# Designing a minibinder against TraF

Our target is the plasmid transfer protein TraF from Escherichia coli.

Target sequence: ARVNTTKSIPVGLYWTSSAPVEKGAYVLFCPPQLGVFDDAKERGYIGAGFCQGGYGYMMKRVLAAKDDAVAVADDGVRVNGELLPLSAPIKADKAGRPLPRYQSNSYTLGNSEVLLMSDVSATSFDGRYFGPINRSQIKTVIRPVITW

Starting binder: FMIIIIMDIKDKKEVKLILKIVERLVKFLRKNLNLKVKVEIQFIDGILTIILDINDDDDDDDDDN

The structures and effects on binding all come from a prediction model, so take them as plausible guesses rather than measurements.

## Phe1Met/Ile5Leu

We begin with two mutations in the binder's first strand. Phe1 rests against the target's Trp15 and Thr16, while Ile5 only grazes its Gly12 and Leu13.

The pair is predicted to be tolerated, with no real gain, so the starting binder remains our parent sequence. Met1 keeps Trp15 but loses Thr16, and Leu5 settles against Leu13. Perhaps a small loss and a small gain cancel.

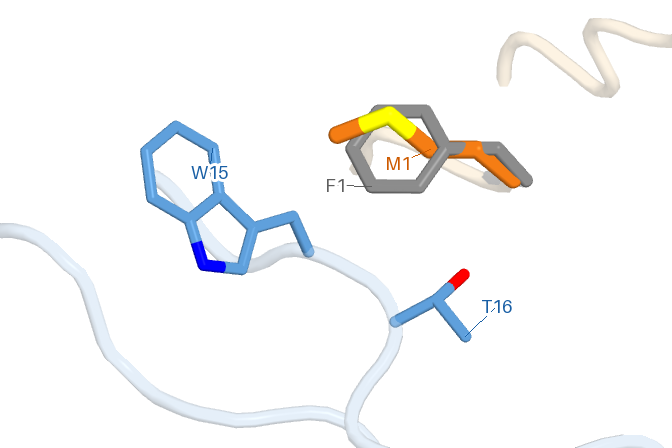
Phe1Met, with the old side chain in gray, the new one in orange, and target residues Trp15 and Thr16 in blue. Here and below, any dashes link polar atoms that lie close in one sampled model; the text follows the consensus of the predictions, so the two can differ.

## Ile44Thr

Now look at the binder's second strand, where Ile44 lies against the target's Thr6 and Ile46. This candidate substitutes threonine, also branched but smaller and polar.

Computed binding goes down slightly, and we keep isoleucine. Thr44 trades both partners for the target's Thr5, and the binder's Ile47 loses Thr6 too. Reduced nonpolar packing may account for the small cost.

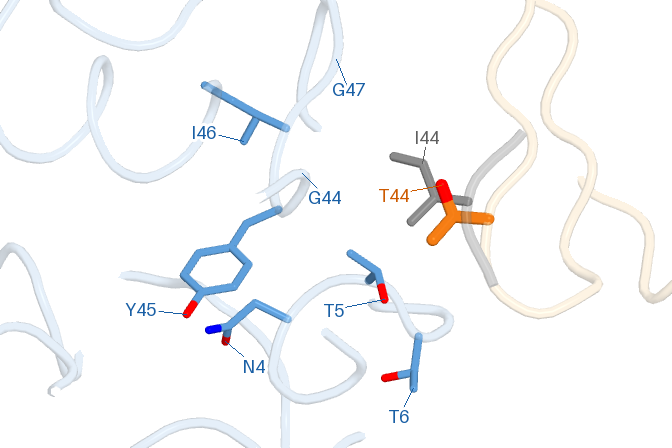
Ile44Thr, shown with target residues including Thr5, Thr6 and Ile46.

## Met2Phe

The binder's Met2 makes backbone hydrogen bonds with the target's Thr16, and its side chain sits among target residues Leu28, Tyr57 and Lys139. What happens with an aromatic ring here?

The mutation is expected to enhance affinity, and this candidate becomes the parent sequence. Phe2 keeps those interactions and also reaches the target's Thr140, while the binder's Ile4 picks up the target's Met59. A broad, rigid ring probably fills this site more fully than flexible methionine.

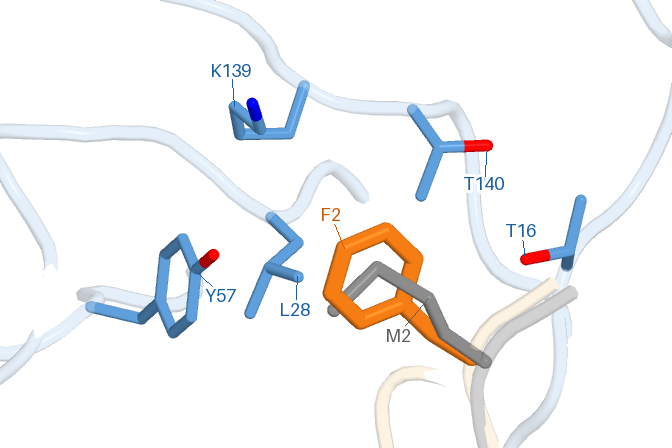
Met2Phe among target residues Thr16, Leu28, Tyr57, Lys139 and Thr140.

## Phe1Ile/Glu40Tyr

Next, two binder strands change together. Phe1 contacts the target's Trp15 and Thr16. Glu40, in the second strand, lies against the target's Phe50, Gly56 and Tyr57 and hydrogen-bonds to the Tyr57 backbone.

By the model, this candidate is far less likely to bind, and we drop it. Ile1 merely brushes Thr16. Tyr40 touches the target's Gly49 and Gly56, but its hydrogen bond to Tyr57 is gone, as is the one from the binder's Gln42. The bulky ring may disrupt this polar anchoring, though we cannot separate that from the packing lost at position 1.

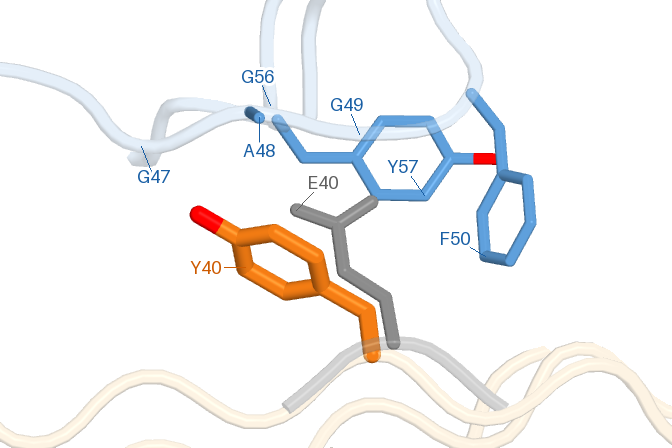
Glu40Tyr, with target residues including Gly49, Phe50, Gly56 and Tyr57.

## Ile47Thr

In the binder's third strand, Ile47 leans on the target's Thr6 and Lys7. Threonine shortens the side chain and adds a hydroxyl.

Computed binding hardly moves, so the parent sequence stays. Thr47 gives up Lys7 but remains against Thr6 and forms a hydrogen bond with it, which may be an even trade.

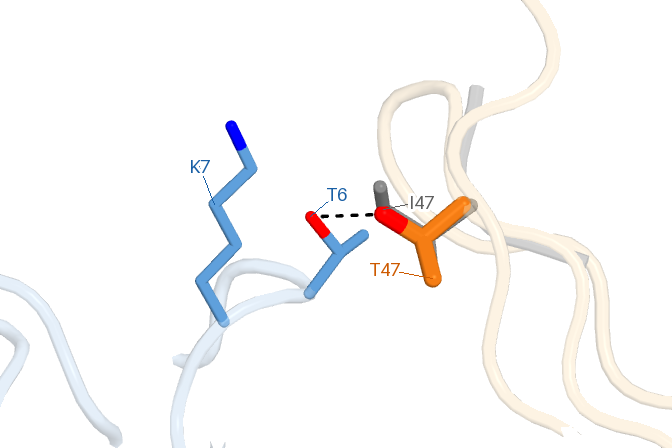
Ile47Thr beside the target's Thr6 and Lys7.

## Ile5Leu/Ile18Val

This candidate changes the binder's Ile5, which skims the target's Gly12 and Leu13, along with Ile18, a helix residue with no lasting target contact.

Together they are expected neither to help nor to hurt, and we leave them behind. Leu5 only brushes the target's Gly12 and Trp148, and Val18 stays off the interface. Contacts shift elsewhere, but neither altered side chain seems to bear much load.

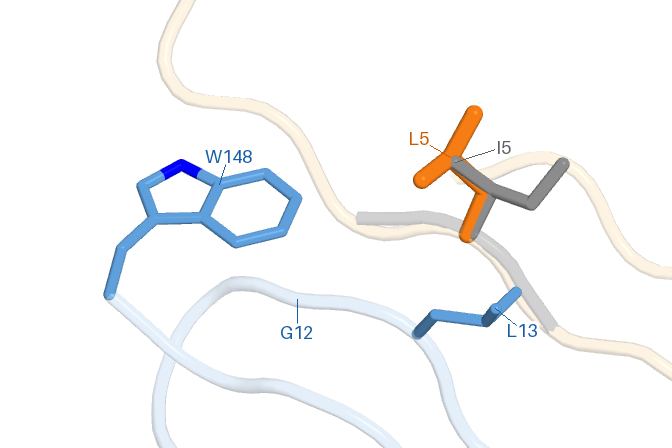
Ile5Leu with the target's Gly12, Leu13 and Trp148.

## Ile44Asn

Back to the binder's Ile44, which in the current parent sequence touches the target's Ile46. This time it becomes asparagine.

The mutation is predicted to be tolerated, without an advantage that would carry it forward. Asn44 has only glancing contact with the target's Asn4 and Thr6, but the binder's Asp45 gains a hydrogen bond to Asn4. Taken with the threonine result, this suggests that packing at position 44 contributes modestly, and that neighbors can make up for it.

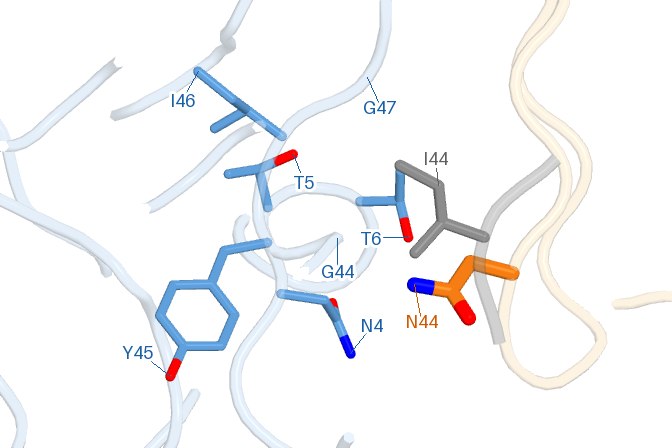
Ile44Asn, with target residues including Asn4, Thr6 and Ile46.

## Ile47Glu

What about a negative charge in place of the binder's Ile47, beside the target's Thr6 and positively charged Lys7?

Expected affinity is about the same, and isoleucine stays. Glu47 hydrogen-bonds to the target's Thr5 and lies against Lys7 without forming a salt bridge. As with threonine, a polar contact appears to stand in for some lost packing.

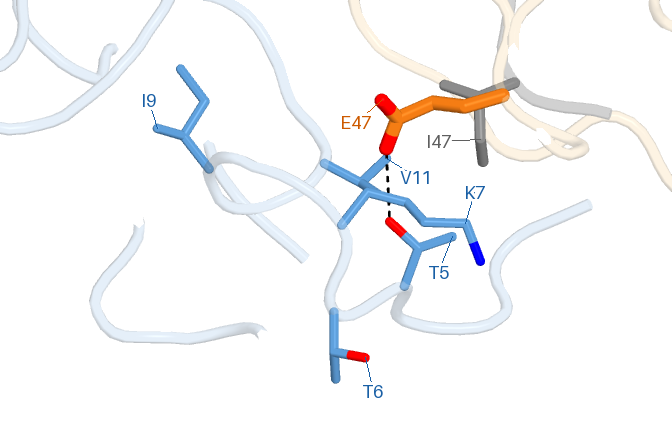
Ile47Glu near target residues including Thr5, Thr6 and Lys7.

## Thr49Ser

Further along the binder's third strand, Thr49 makes only faint contact with the target's Thr6 and Met59. Serine keeps its hydroxyl and removes its methyl group.

The model sees little difference in binding, so we retain the parent sequence. Ser49 meets the same residues just as lightly, suggesting that the methyl does little at this interface.

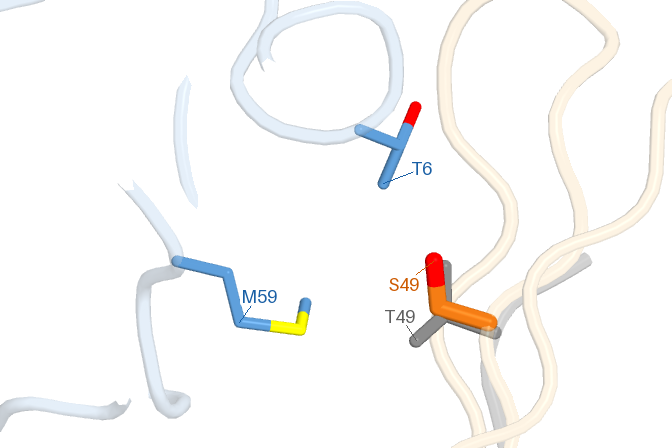
Thr49Ser with the target's Thr6 and Met59.

## Asp45Phe

Asp45, in a binder loop, forms a salt bridge with the target's Arg2. Here a hydrophobic ring replaces the charge.

The swap is predicted to be neutral and is not kept. Phe45 rests on the target's Asn4, which the binder's Ile44 now touches too. The salt bridge seems dispensable, perhaps because this end of the target chain rearranges easily.

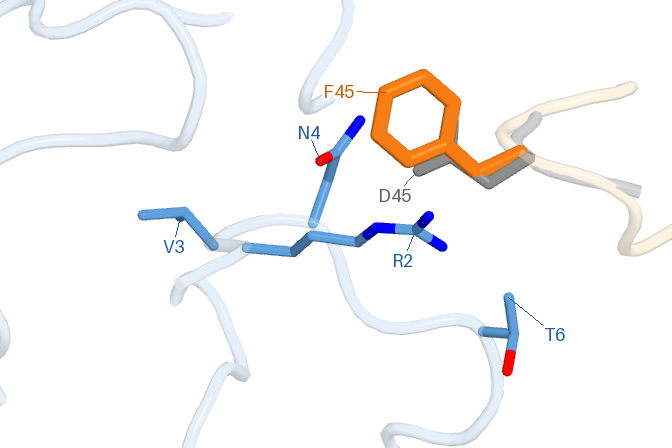
Asp45Phe alongside target residues Arg2, Val3, Asn4 and Thr6.

## Ile5Tyr/Ile6Gln

Two neighbors in the binder's first strand change next. Ile5 lightly touches the target's Gly12 and Leu13. Ile6 nestles among target residues Ile9, Val11, Tyr14 and Met59, with its backbone hydrogen-bonded to that of Gly12.

This pair is expected to reduce affinity, and we set it aside. Tyr5 gains packing against the target's Leu13 and Trp148. Gln6 keeps the backbone bond and Val11, and adds the target's Thr6, but loses Ile9, Tyr14 and Met59. A polar amide in a hydrophobic patch is a plausible cause, although neither mutation is tested alone.

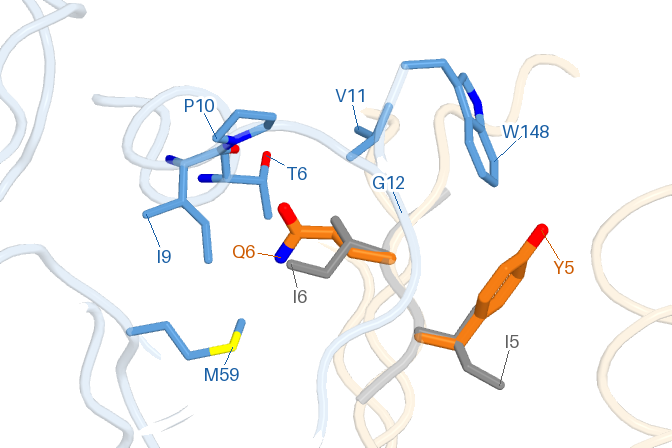
Ile5Tyr/Ile6Gln, with target residues including Ile9, Val11, Gly12, Met59 and Trp148.

## Phe2His/Lys38Tyr

The binder's Phe2 sits among the target's Leu28, Tyr57, Lys139 and Thr140, while its Lys38 lies against the target's Phe50. This candidate puts a smaller, polar ring at the first site and a tyrosine at the second.

Computed binding goes down sharply, and the parent sequence stands. The model cannot place this binder reliably, so we have no new contacts to interpret. Histidine may suit the nonpolar site poorly, but either mutation, or both, could be responsible.

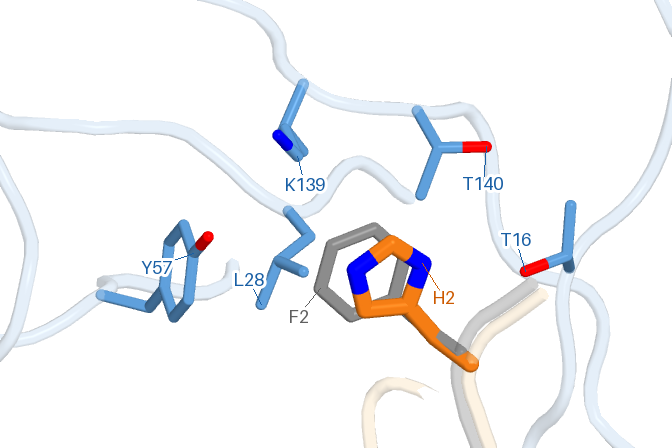
Phe2His, shown with target residues Thr16, Leu28, Tyr57, Lys139 and Thr140.

## Ile4Met

The binder's Ile4 pairs its backbone with the target's Tyr14 and points its side chain toward target residues Leu28, Met59 and Ile142. Methionine is also hydrophobic, but longer and unbranched.

The mutation is predicted to be damaging, so Ile4 remains. Met4 keeps all those contacts and adds packing against the target's Tyr14 and Trp15, so the contacts alone do not explain the loss. Possibly the branched isoleucine holds the strand's shape better and gives up less flexibility on binding.

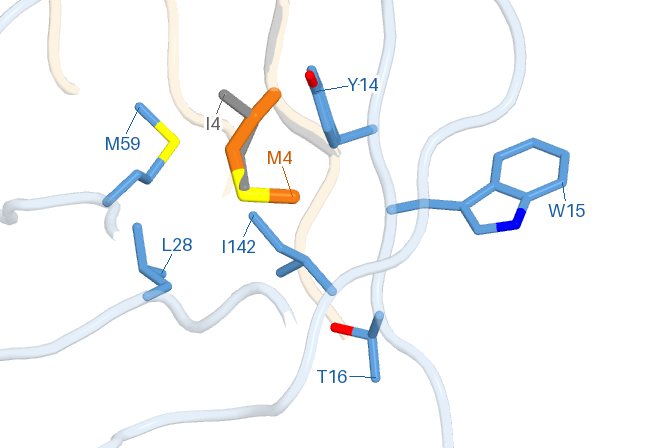
Ile4Met among target residues including Tyr14, Trp15, Leu28, Met59 and Ile142.

## Ile5Leu/Met7Leu

Now two leucines enter the binder's first strand. Both replace lightly engaged residues: Ile5 grazes the target's Gly12 and Leu13, and Met7 just reaches its Val11.

The pair is expected to help slightly, and it gives us a new parent sequence. Leu5 lies against Leu13, and Leu7 against the target's Trp148, probably extending the hydrophobic contact. Earlier candidates containing Ile5Leu were neutral, which hints at a role for Leu7, but the gain belongs to the pair.

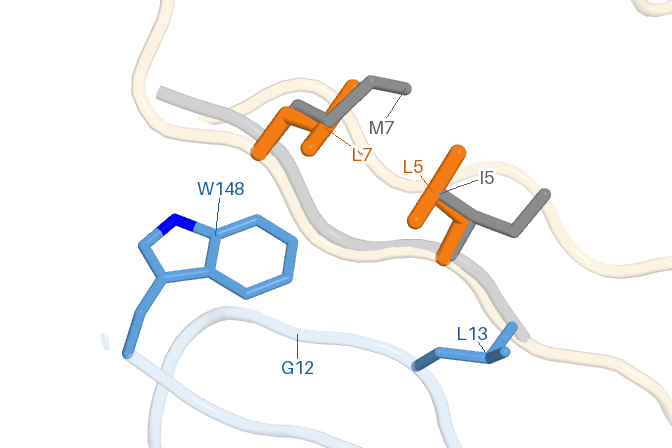
Ile5Leu/Met7Leu with the target's Gly12, Leu13 and Trp148.

## Ile4Met alongside Leu5 and Leu7

With those leucines in place, Ile4Met comes up again. The binder's Ile4 still pairs with the target's Tyr14 and contacts its Leu28, Met59 and Ile142.

By the model, the candidate is less likely to bind, and we again keep isoleucine. Met4 adds the same packing against the target's Tyr14 and Trp15 as before. Seeing this in two backgrounds suggests that side-chain shape matters more here than extra reach.

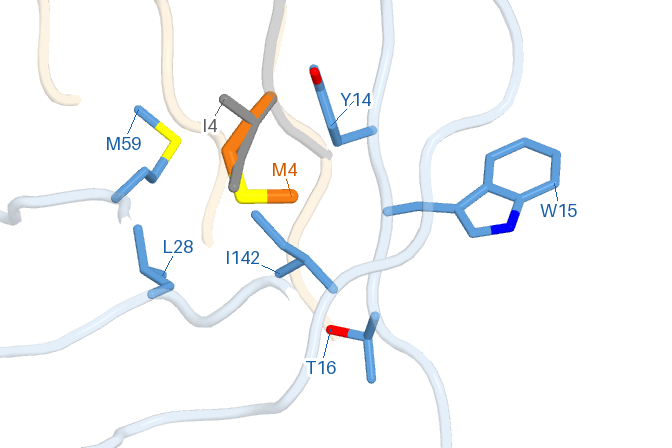
Ile4Met, with target residues including Tyr14, Leu28, Met59 and Ile142.

## Phe1Met

Here the binder's Phe1, resting on the target's Trp15 and Thr16, becomes methionine with no accompanying mutation.

Computed binding goes up slightly, and Met1 joins the parent sequence. It touches only Trp15, so the contacts offer no clear reason for the gain. This mutation was neutral when paired with Ile5Leu in the starting binder, so its small benefit may depend on nearby residues such as Phe2.

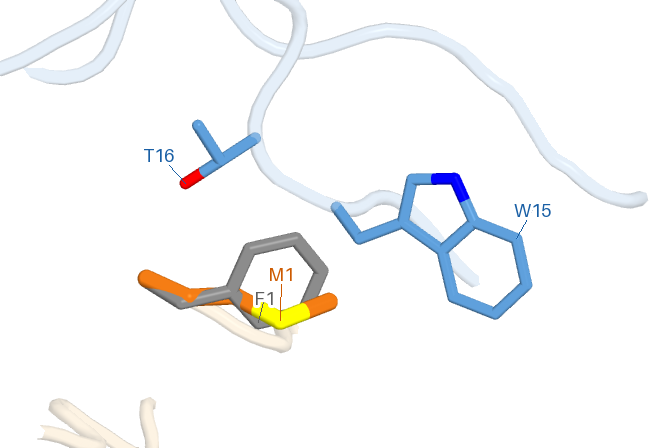
Phe1Met beside the target's Trp15 and Thr16.

## Ile18Val

In the binder's helix, Ile18 has no persistent contact with the target. Valine trims it by one carbon.

Affinity is expected to stay much the same, and the mutation is not adopted. Val18 also lies away from the target. The salt bridge from the binder's Asp45 to the target's Arg2 disappears, another hint that it matters little.

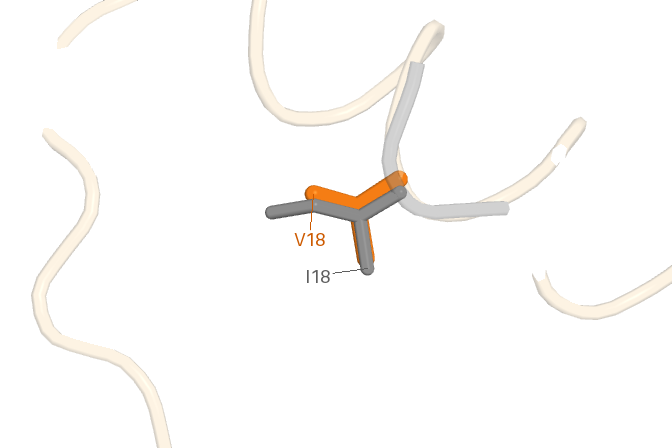
Ile18Val, with no target residue near enough to be drawn.

## Arg24Lys

Arg24, in the same binder helix, also lacks a regular partner on the target. Lysine preserves its positive charge.

This exchange is predicted to be tolerated and leaves the parent sequence unchanged. Lys24 stays clear of the target too, which probably explains the flat result.

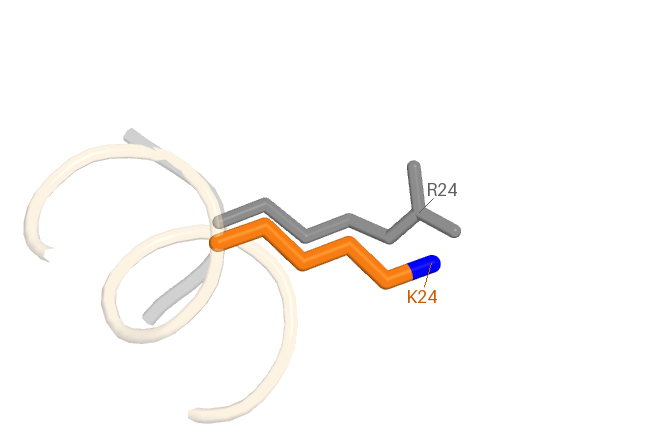
Arg24Lys, with no target residue close enough to show.

## Phe1Met/Met2Phe/Ile5Leu/Met7Leu

Our best design carries these four mutations. By the model, it is far more likely to bind than the starting binder, and its interface is predicted with confidence. Met2Phe is the clearest step, followed by slight gains from the leucine pair and Phe1Met.

Final binder: MFIILILDIKDKKEVKLILKIVERLVKFLRKNLNLKVKVEIQFIDGILTIILDINDDDDDDDDDN

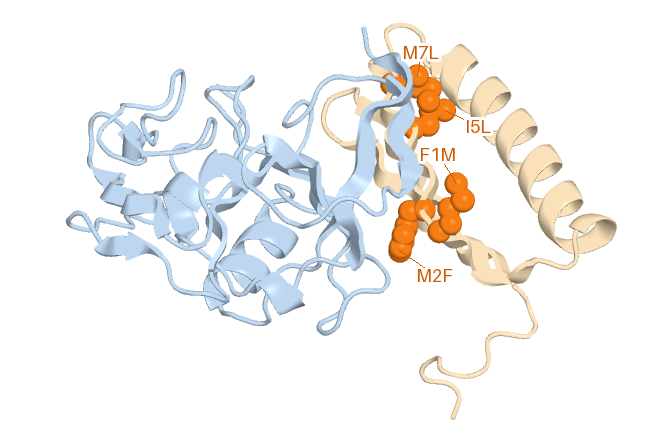
The whole final complex, with the target in pale blue, the binder in pale orange, and side chains that differ from the start as orange spheres.

So what does TraF want from a binder? The predictions favor a first strand whose positions 2, 4 and 6 pair through their backbones with the target's Thr16, Tyr14 and Gly12, respectively. They favor hydrophobic side chains there: phenylalanine at 2, against the target's Leu28 and Tyr57, and isoleucines at 4 and 6, around its Met59. Methionine at binder position 1 and leucines at 5 and 7 add small predicted gains.

In the binder's second strand, the favored design keeps Lys38 against the target's Phe50, with Glu40 and Gln42 hydrogen-bonded to the backbone of the target's Tyr57. Binder positions 44, 45, 47 and 49 accept the mutations tried at little or no computed cost, as do helix positions 18 and 24.

The predictions argue most directly against methionine at binder position 4. With less certainty, because these mutations came in pairs, they also discourage polar side chains at 2 and 6 and a bulky ring at 40. Above all, they favor a well-fitted hydrophobic strand with the polar anchors beside it left intact.